A Nanobody Against a Surface-Adhesin E Family Protein: A Case Study in Interface Chemistry

The target was a surface-adhesin E family protein from Achromobacter, possibly one domain of it. The binder was a nanobody, a single antibody domain that reaches its target mainly through three loops, CDR1 to CDR3. Every structure and every outcome below was computed: a prediction model's score for the interface, not a laboratory assay, decided how each variant was judged. Whether any of these designs binds in reality is unknown.

Target sequence: MKGRKTIGAILLLAGSSAFATDWVELGSTERMTISIGVDQATRSGDTVVAFFRTDYSPAMTSSDSPPYDRSQIEIRVNCADLSMRAVETTYFMNERAIGSKPLTKSDEHFVLRSVGYRIERLAC
Starting design: DVQLQASGGGSVQAGGSLRLSCVASQNISDFFSMGWYRQVPGSQRERVALILGDLKFYAGSVEGRFTISRDNAKNSIYLQMNNLKPEDSAVYYCRAAVNGVYWGQGTQVTVSS

Co-folded model of the target and the binder:
């Protein structure tokens, strides 16, 4: 019986999103903490897809989205030139996913600045 | 599919040392992360030590006593555990993340007072 089904966190997404997947804190400011997921990554050639999490206290508010206290960010890293870009972000409020959309410019800048100087050591 | 085989567990007196080994079935140089987790019956597994990329992270309870290392030529990681305490007694598991998450079989560590 080798036909492996899609085993993993997918079945655990029913109801409680964002399970306490294993995250390592990389750094924080007074209002934001960024962590990297240790169990959610793919690699293909020089490209690594890694997941980052930003926690906000207090929750972020903006005129064009509901409030959120957490974002989980898919980032593509090119290990040949050490470039990185945000691909997709899921926003949360009180552990509940509230939507998925591209990062705001300020959130993207914060993530890139927080991890960019060490991305080679983190993902490559 | 990656297979991980952990070994090196055993019984020691408090203050003693053990070295755990974990051998992967394939080249680990491209693995995103590898690490050691431990579990006592009735509790969740806890991360003990982690190599993520070129960086190392430790649980606060073991920092300064445990050292994780990697030998890419042997497709292995190790956990050197020094100054062991009874609360370090647990089943220790090797874990790898590379296009998925893989766990090894546990190896028992028992520390006597």

Residues were numbered sequentially along each chain, not by an antibody scheme. In its predicted pose, the starting design lay against target strands and loops between D22 and A50 and against a helix near the chain's end. From CDR1, the binder's F32 packed on the target's I36, V38 and A41, while S33 hydrogen-bonded to the backbone of V38. From CDR2, L50, L52, L55 and F57 covered apolar target residues, including V24, V38 and L122, and D54 formed a salt bridge with R121. From CDR3, R95 paired with D39, N99 met T42 and R43, and V101 rested on D39. Two framework residues, Y37 and R47, held D22.

1. The binder was altered by F32I, in CDR1. Its predicted grip on the target was greatly loosened, and the starting design was kept. F32 had packed on the target's I36, V38 and A41; with isoleucine, the model could not settle on a binding pose. Isoleucine is apolar too, but smaller and not aromatic, so it probably filled this patch less well.

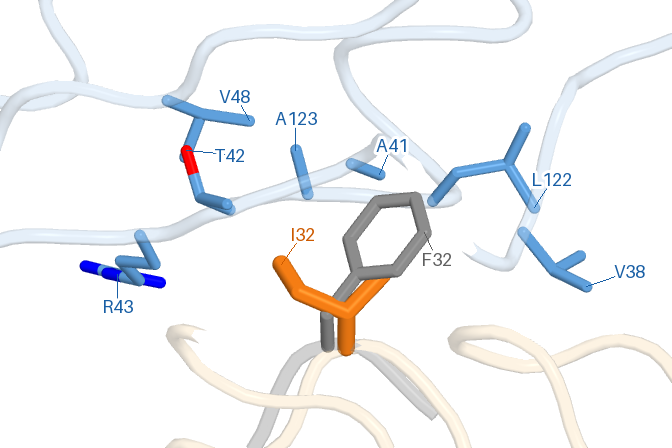
F32I in close-up, with the old side chain gray, the new one orange and the target's residues, among them V38, A41 and V48, blue. Throughout, dashed lines are the polar contacts of just the one model drawn; the discussion ignores those that don't recur across predictions.

2. The next variant carried I28V, also in CDR1, and the mutation appeared to boost predicted binding. It was carried forward. Neither isoleucine nor valine at position 28 had a steady contact with the target. The gains lay in CDR3, where V98 now packed on R43 and N99 formed a backbone-to-backbone hydrogen bond with A41. How so small a trim was linked to those changes, the contacts did not show.

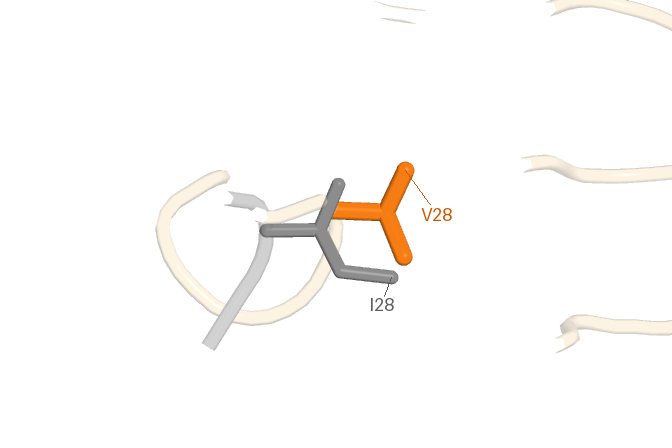
I28V in close-up; no target residue is close enough to be drawn.

3. L52F, in CDR2, was predicted to weaken affinity for the target severely, and the I28V design remained the best so far. L52 had packed on the target's I36, V38 and L122. With phenylalanine in its place, no dependable pose emerged. Both side chains are apolar, so the likelier difficulty was the bulk and shape of the aromatic ring in a space that leucine had filled.

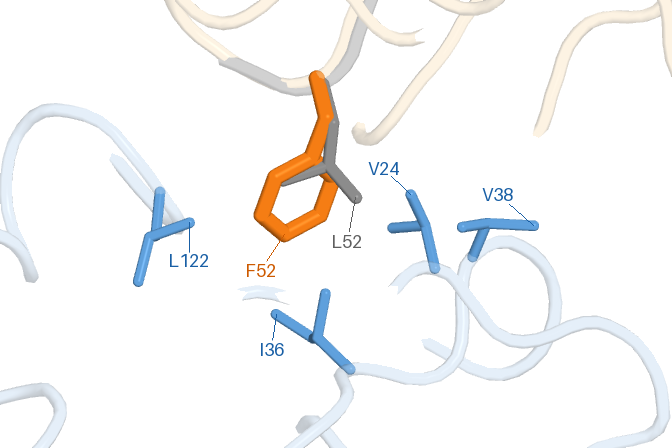
L52F, laid onto the earlier design's pose, with the target's V24, I36, V38 and L122.

4. The binder was altered by N99R, in CDR3. Its predicted grip was loosened, and the mutation was dropped. N99 had shared a backbone hydrogen bond with A41, packed on T42 and bonded to the backbone of R43. Arginine kept only faint contact with A41 and R43. Elsewhere, D30 lost a hydrogen bond to R43, F32 its packing on A50, and V98 its packing on R43. Placing a large positive side chain near the target's own R43 may have contributed.

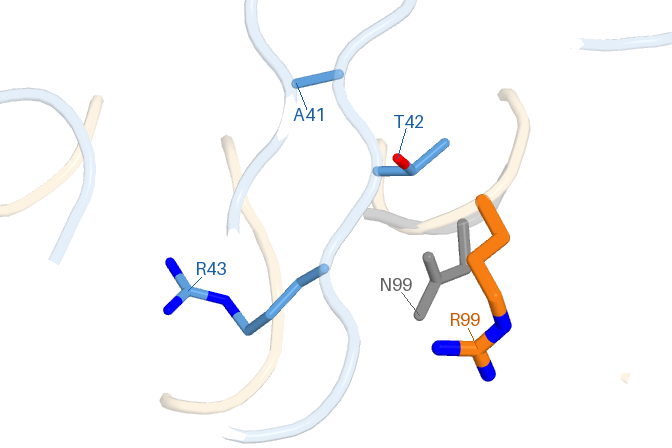
N99R in close-up, with the target's A41, T42 and R43.

5. F57R, in CDR2, appeared to improve predicted binding, and it joined I28V in the best design so far. F57 had packed on the target's V24, and R57 did so too, even though its positive charge sat close to that of R118. D54 gained a salt bridge with R121, while F32 lost its contact with V38. Arginine's long, partly apolar chain would explain how packing on V24 survived; the contacts did not fully explain the improvement.

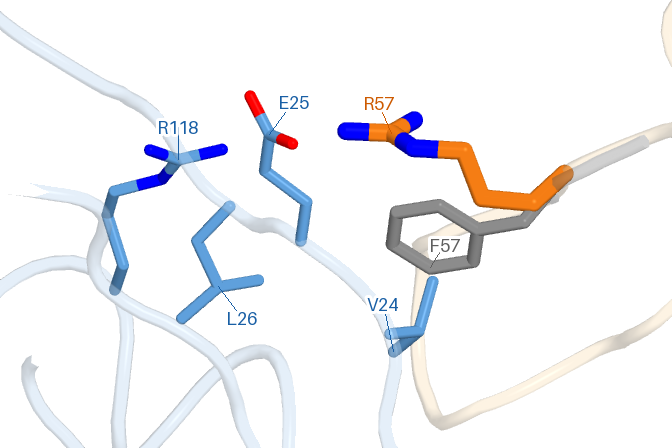
F57R in close-up, with the target's V24, E25, L26 and R118.

6. L55Y, in CDR2, was predicted to weaken affinity for the target by a large margin, so leucine was retained. L55 had packed on L122 in the target's helix. Tyrosine had only a glancing contact with Y117, the whole pose shifted, and F32 lost its packing on V48. The larger, more polar side chain was probably a poor substitute for leucine against L122.

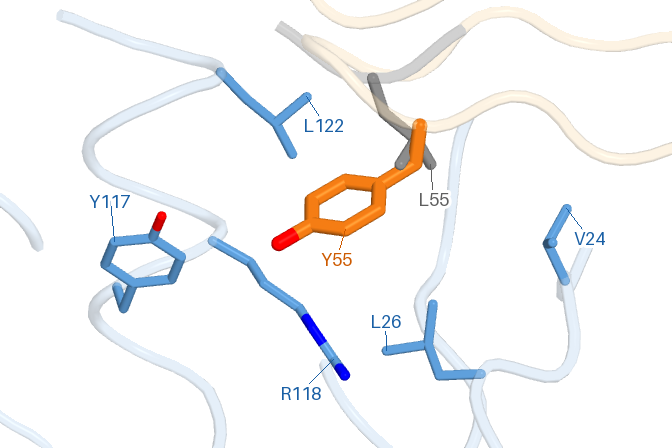
L55Y in close-up, with target residues including V24, Y117, R118 and L122.

7. The binder was altered by L55V, at the same CDR2 position. Its predicted grip was again greatly loosened, and the best design so far stood unchanged. Valine keeps the apolar character of leucine but is shorter. No trustworthy pose was found, so its contacts could not be read; a shortened reach toward L122 was a plausible reason.

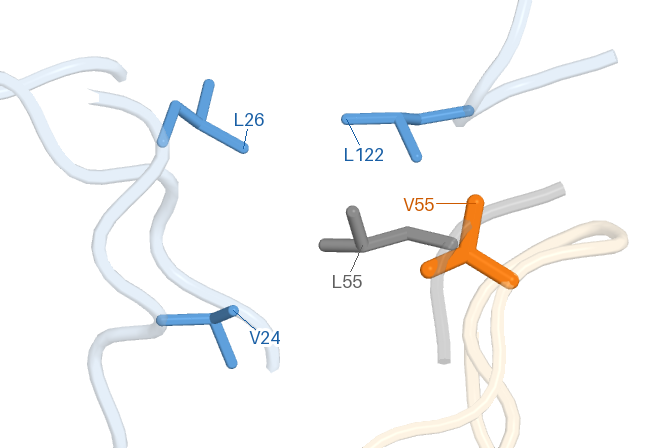
L55V in close-up, with the target's V24, L26 and L122.

8. R57D, which replaced the arginine adopted earlier in CDR2, appeared to compromise predicted binding badly and was not kept. R57 had packed on V24 with its charge near that of R118. Aspartate, being negative, might have been expected to suit R118, yet the model gave no convincing pose. Its short, charged side chain offers little apolar surface for V24, which may have mattered more.

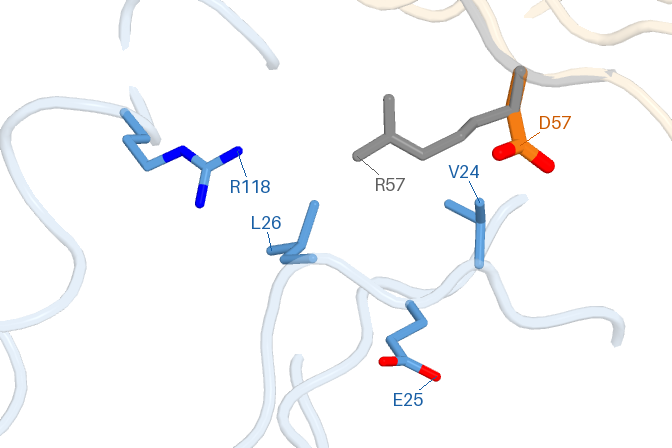
R57D, laid onto the earlier design's pose, with the target's V24, E25, L26 and R118.

9. G53I, in CDR2, was predicted to weaken affinity for the target drastically, and glycine stayed. G53 had made only slight contact with the target's R121 and L122. Once isoleucine was introduced, the binding pose could no longer be assigned with confidence. Glycine has no side chain beyond a hydrogen, so the added bulk was probably hard to accommodate so near the helix.

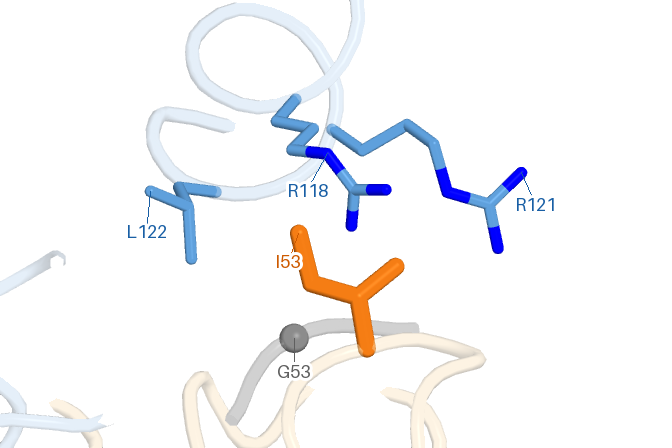
G53I in close-up, with the target's R118, R121 and L122.

10. The binder was altered by V101I, in CDR3. Its predicted grip was loosened, though not drastically, and valine was retained. Both V101 and I101 packed on the target's D39. The pose nevertheless shifted, and F32 regained contact with V38. Since the local contact was preserved and another was gained, the contacts did not account for the poorer result.

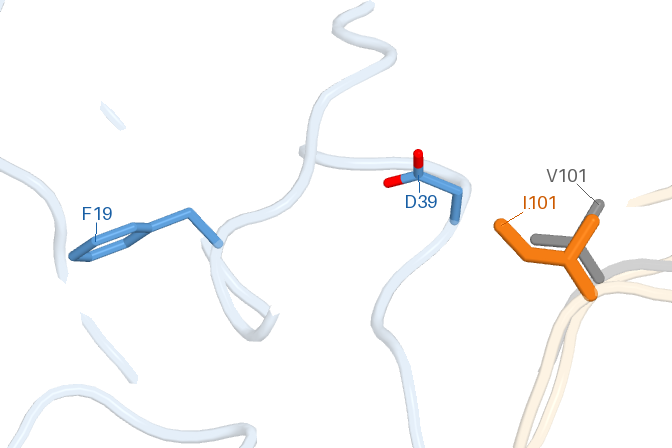
V101I in close-up, with the target's F19 and D39.

11. F32R, a return to the CDR1 position of the first variant, appeared to compromise predicted binding severely and was rejected. In the best design so far, F32 packed on the target's I36, A41, V48, A50 and A123. With arginine there, the model offered no reliable pose. A positive charge was probably ill suited to surroundings so largely apolar.

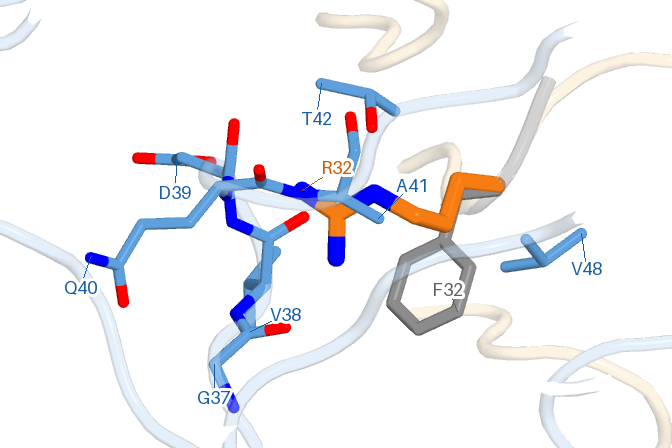
F32R, laid onto the earlier design's pose, with target residues including V38, D39, A41 and V48.

12. F32Y, a gentler change at the same position, was also predicted to weaken affinity for the target greatly, and phenylalanine was kept. The pose shifted: Y32 now hydrogen-bonded to the backbone of M84 and packed on L112, away from the patch F32 had occupied. D54 lost its salt bridge with R121, and L55 its packing on L122. Tyrosine keeps the aromatic ring, so its added polar hydroxyl was the probable source of trouble.

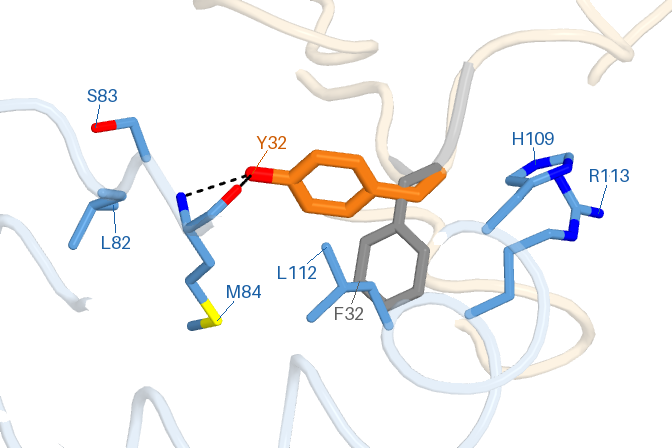
F32Y, with the old binder laid onto the new pose, and target residues including M84, H109 and L112.

13. The binder was altered by S33Y, in CDR1. Its predicted grip was very much loosened, and serine remained. The side chain of S33 had hydrogen-bonded to the backbone of V38. Tyrosine also carries a hydroxyl, but on a far larger side chain, and the prediction yielded no pose worth trusting. Size, rather than the loss of a polar group, was the likelier obstacle.

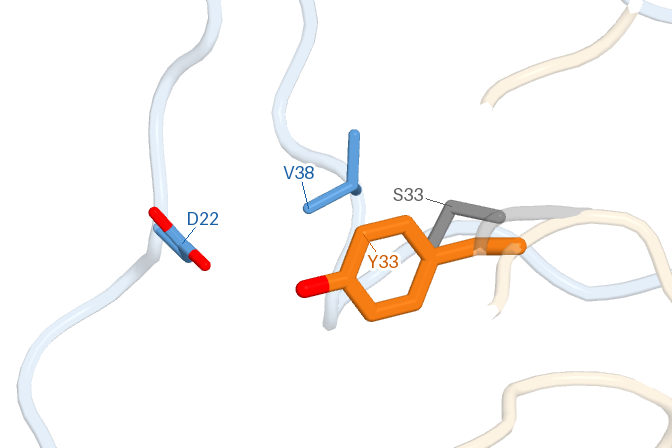
S33Y in close-up, with the target's D22 and V38.

14. L50Y, in CDR2, appeared to compromise predicted binding severely, and the mutation was set aside. L50 had packed on the target's V24 and V38. With tyrosine, the model lost any clear view of how the partners met. A bulkier side chain with a polar end was probably a poorer match for these two valines than leucine was.

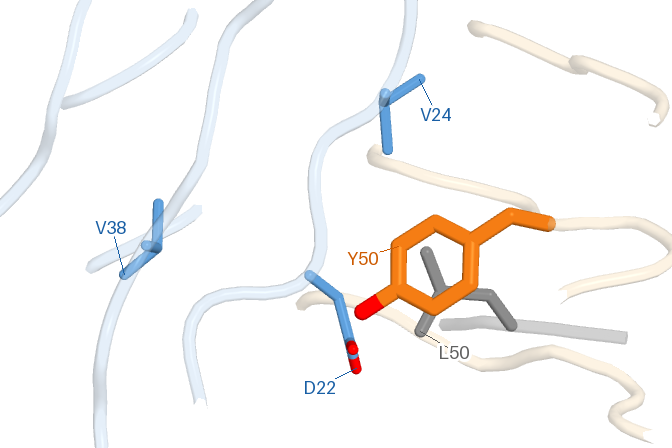
L50Y in close-up, with the target's D22, V24 and V38.

15. L55W, a further change at CDR2 position 55, was predicted to weaken affinity for the target, though less drastically than tyrosine or valine had. Leucine was retained. W55 packed on V24, L26 and L122, where L55 had met only L122, and F32 gained contact with V38. In exchange, L52 lost its packing on I36, and R57 its packing on V24. The large ring system may have gained its contacts by crowding its neighbors.

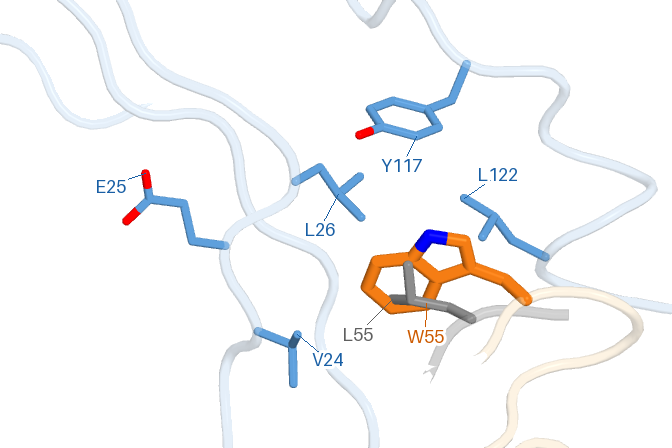
L55W in close-up, with target residues including V24, L26, Y117 and L122.

16. The binder was altered by D54Y, in CDR2. Its predicted grip was loosened, and aspartate was kept. D54 had formed both a salt bridge and a backbone-to-backbone hydrogen bond with the target's R121. Y54 still packed on R121, but both of those interactions were gone. Tyrosine carries no negative charge to pair with arginine, which probably explained at least part of the loss.

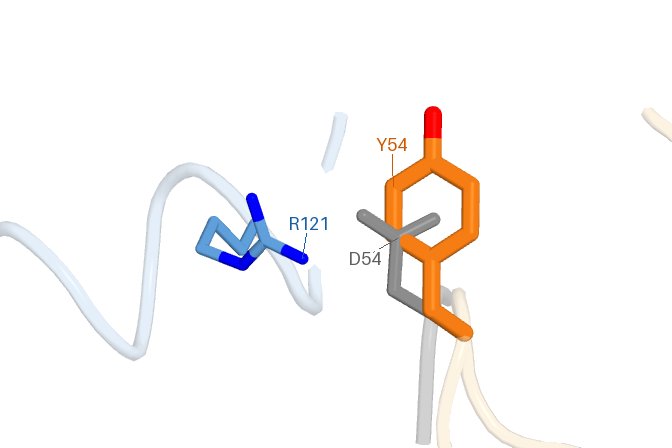
D54Y in close-up, with the target's R121.

The best design overall was therefore the starting nanobody with two mutations, I28V and F57R. It was predicted to bind far better than the start, with moderate confidence in the modelled interface.

Final design: DVQLQASGGGSVQAGGSLRLSCVASQNVSDFFSMGWYRQVPGSQRERVALILGDLKRYAGSVEGRFTISRDNAKNSIYLQMNNLKPEDSAVYYCRAAVNGVYWGQGTQVTVSS

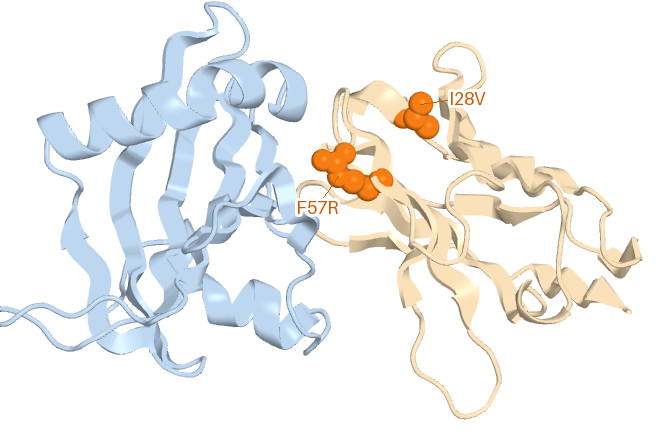
The whole final complex, with the target pale blue, the binder pale orange and the side chains that differ from the start shown as orange spheres.

What the predictions favored was a closely fitted apolar core ringed by polar and charged contacts. At position 32, phenylalanine outperformed isoleucine, arginine and tyrosine, which suggested a need for a side chain both aromatic and free of polar groups. Leucine was favored at 50, 52 and 55. At 55, shorter valine and larger tyrosine and tryptophan all fared worse; at 50 and 52, only one aromatic replacement each was tried.

Small residues were favored at 33 and 53, where serine and glycine outdid much bulkier ones. Position 54 favored a negative charge facing the target's R121, and 99 favored asparagine over a large, positive arginine near R43. At 57, arginine surpassed phenylalanine and aspartate, pointing to a long side chain able to lie along V24, though its closeness to R118 left the reason uncertain. Valine was preferred at 28 and 101, for reasons the contacts did not reveal. Y37, R47 and R95 made polar contacts with D22 or D39 but were never varied, so their importance remained an inference.

For this target, then, the predictions advised against polar or charged groups in the apolar patch around I36, A41 and V48, against added bulk at tightly packed loop positions, and against giving up the charge pairing with R121. They also cautioned against counting contacts alone: tryptophan at 55 touched more of the target, yet was predicted to bind less well.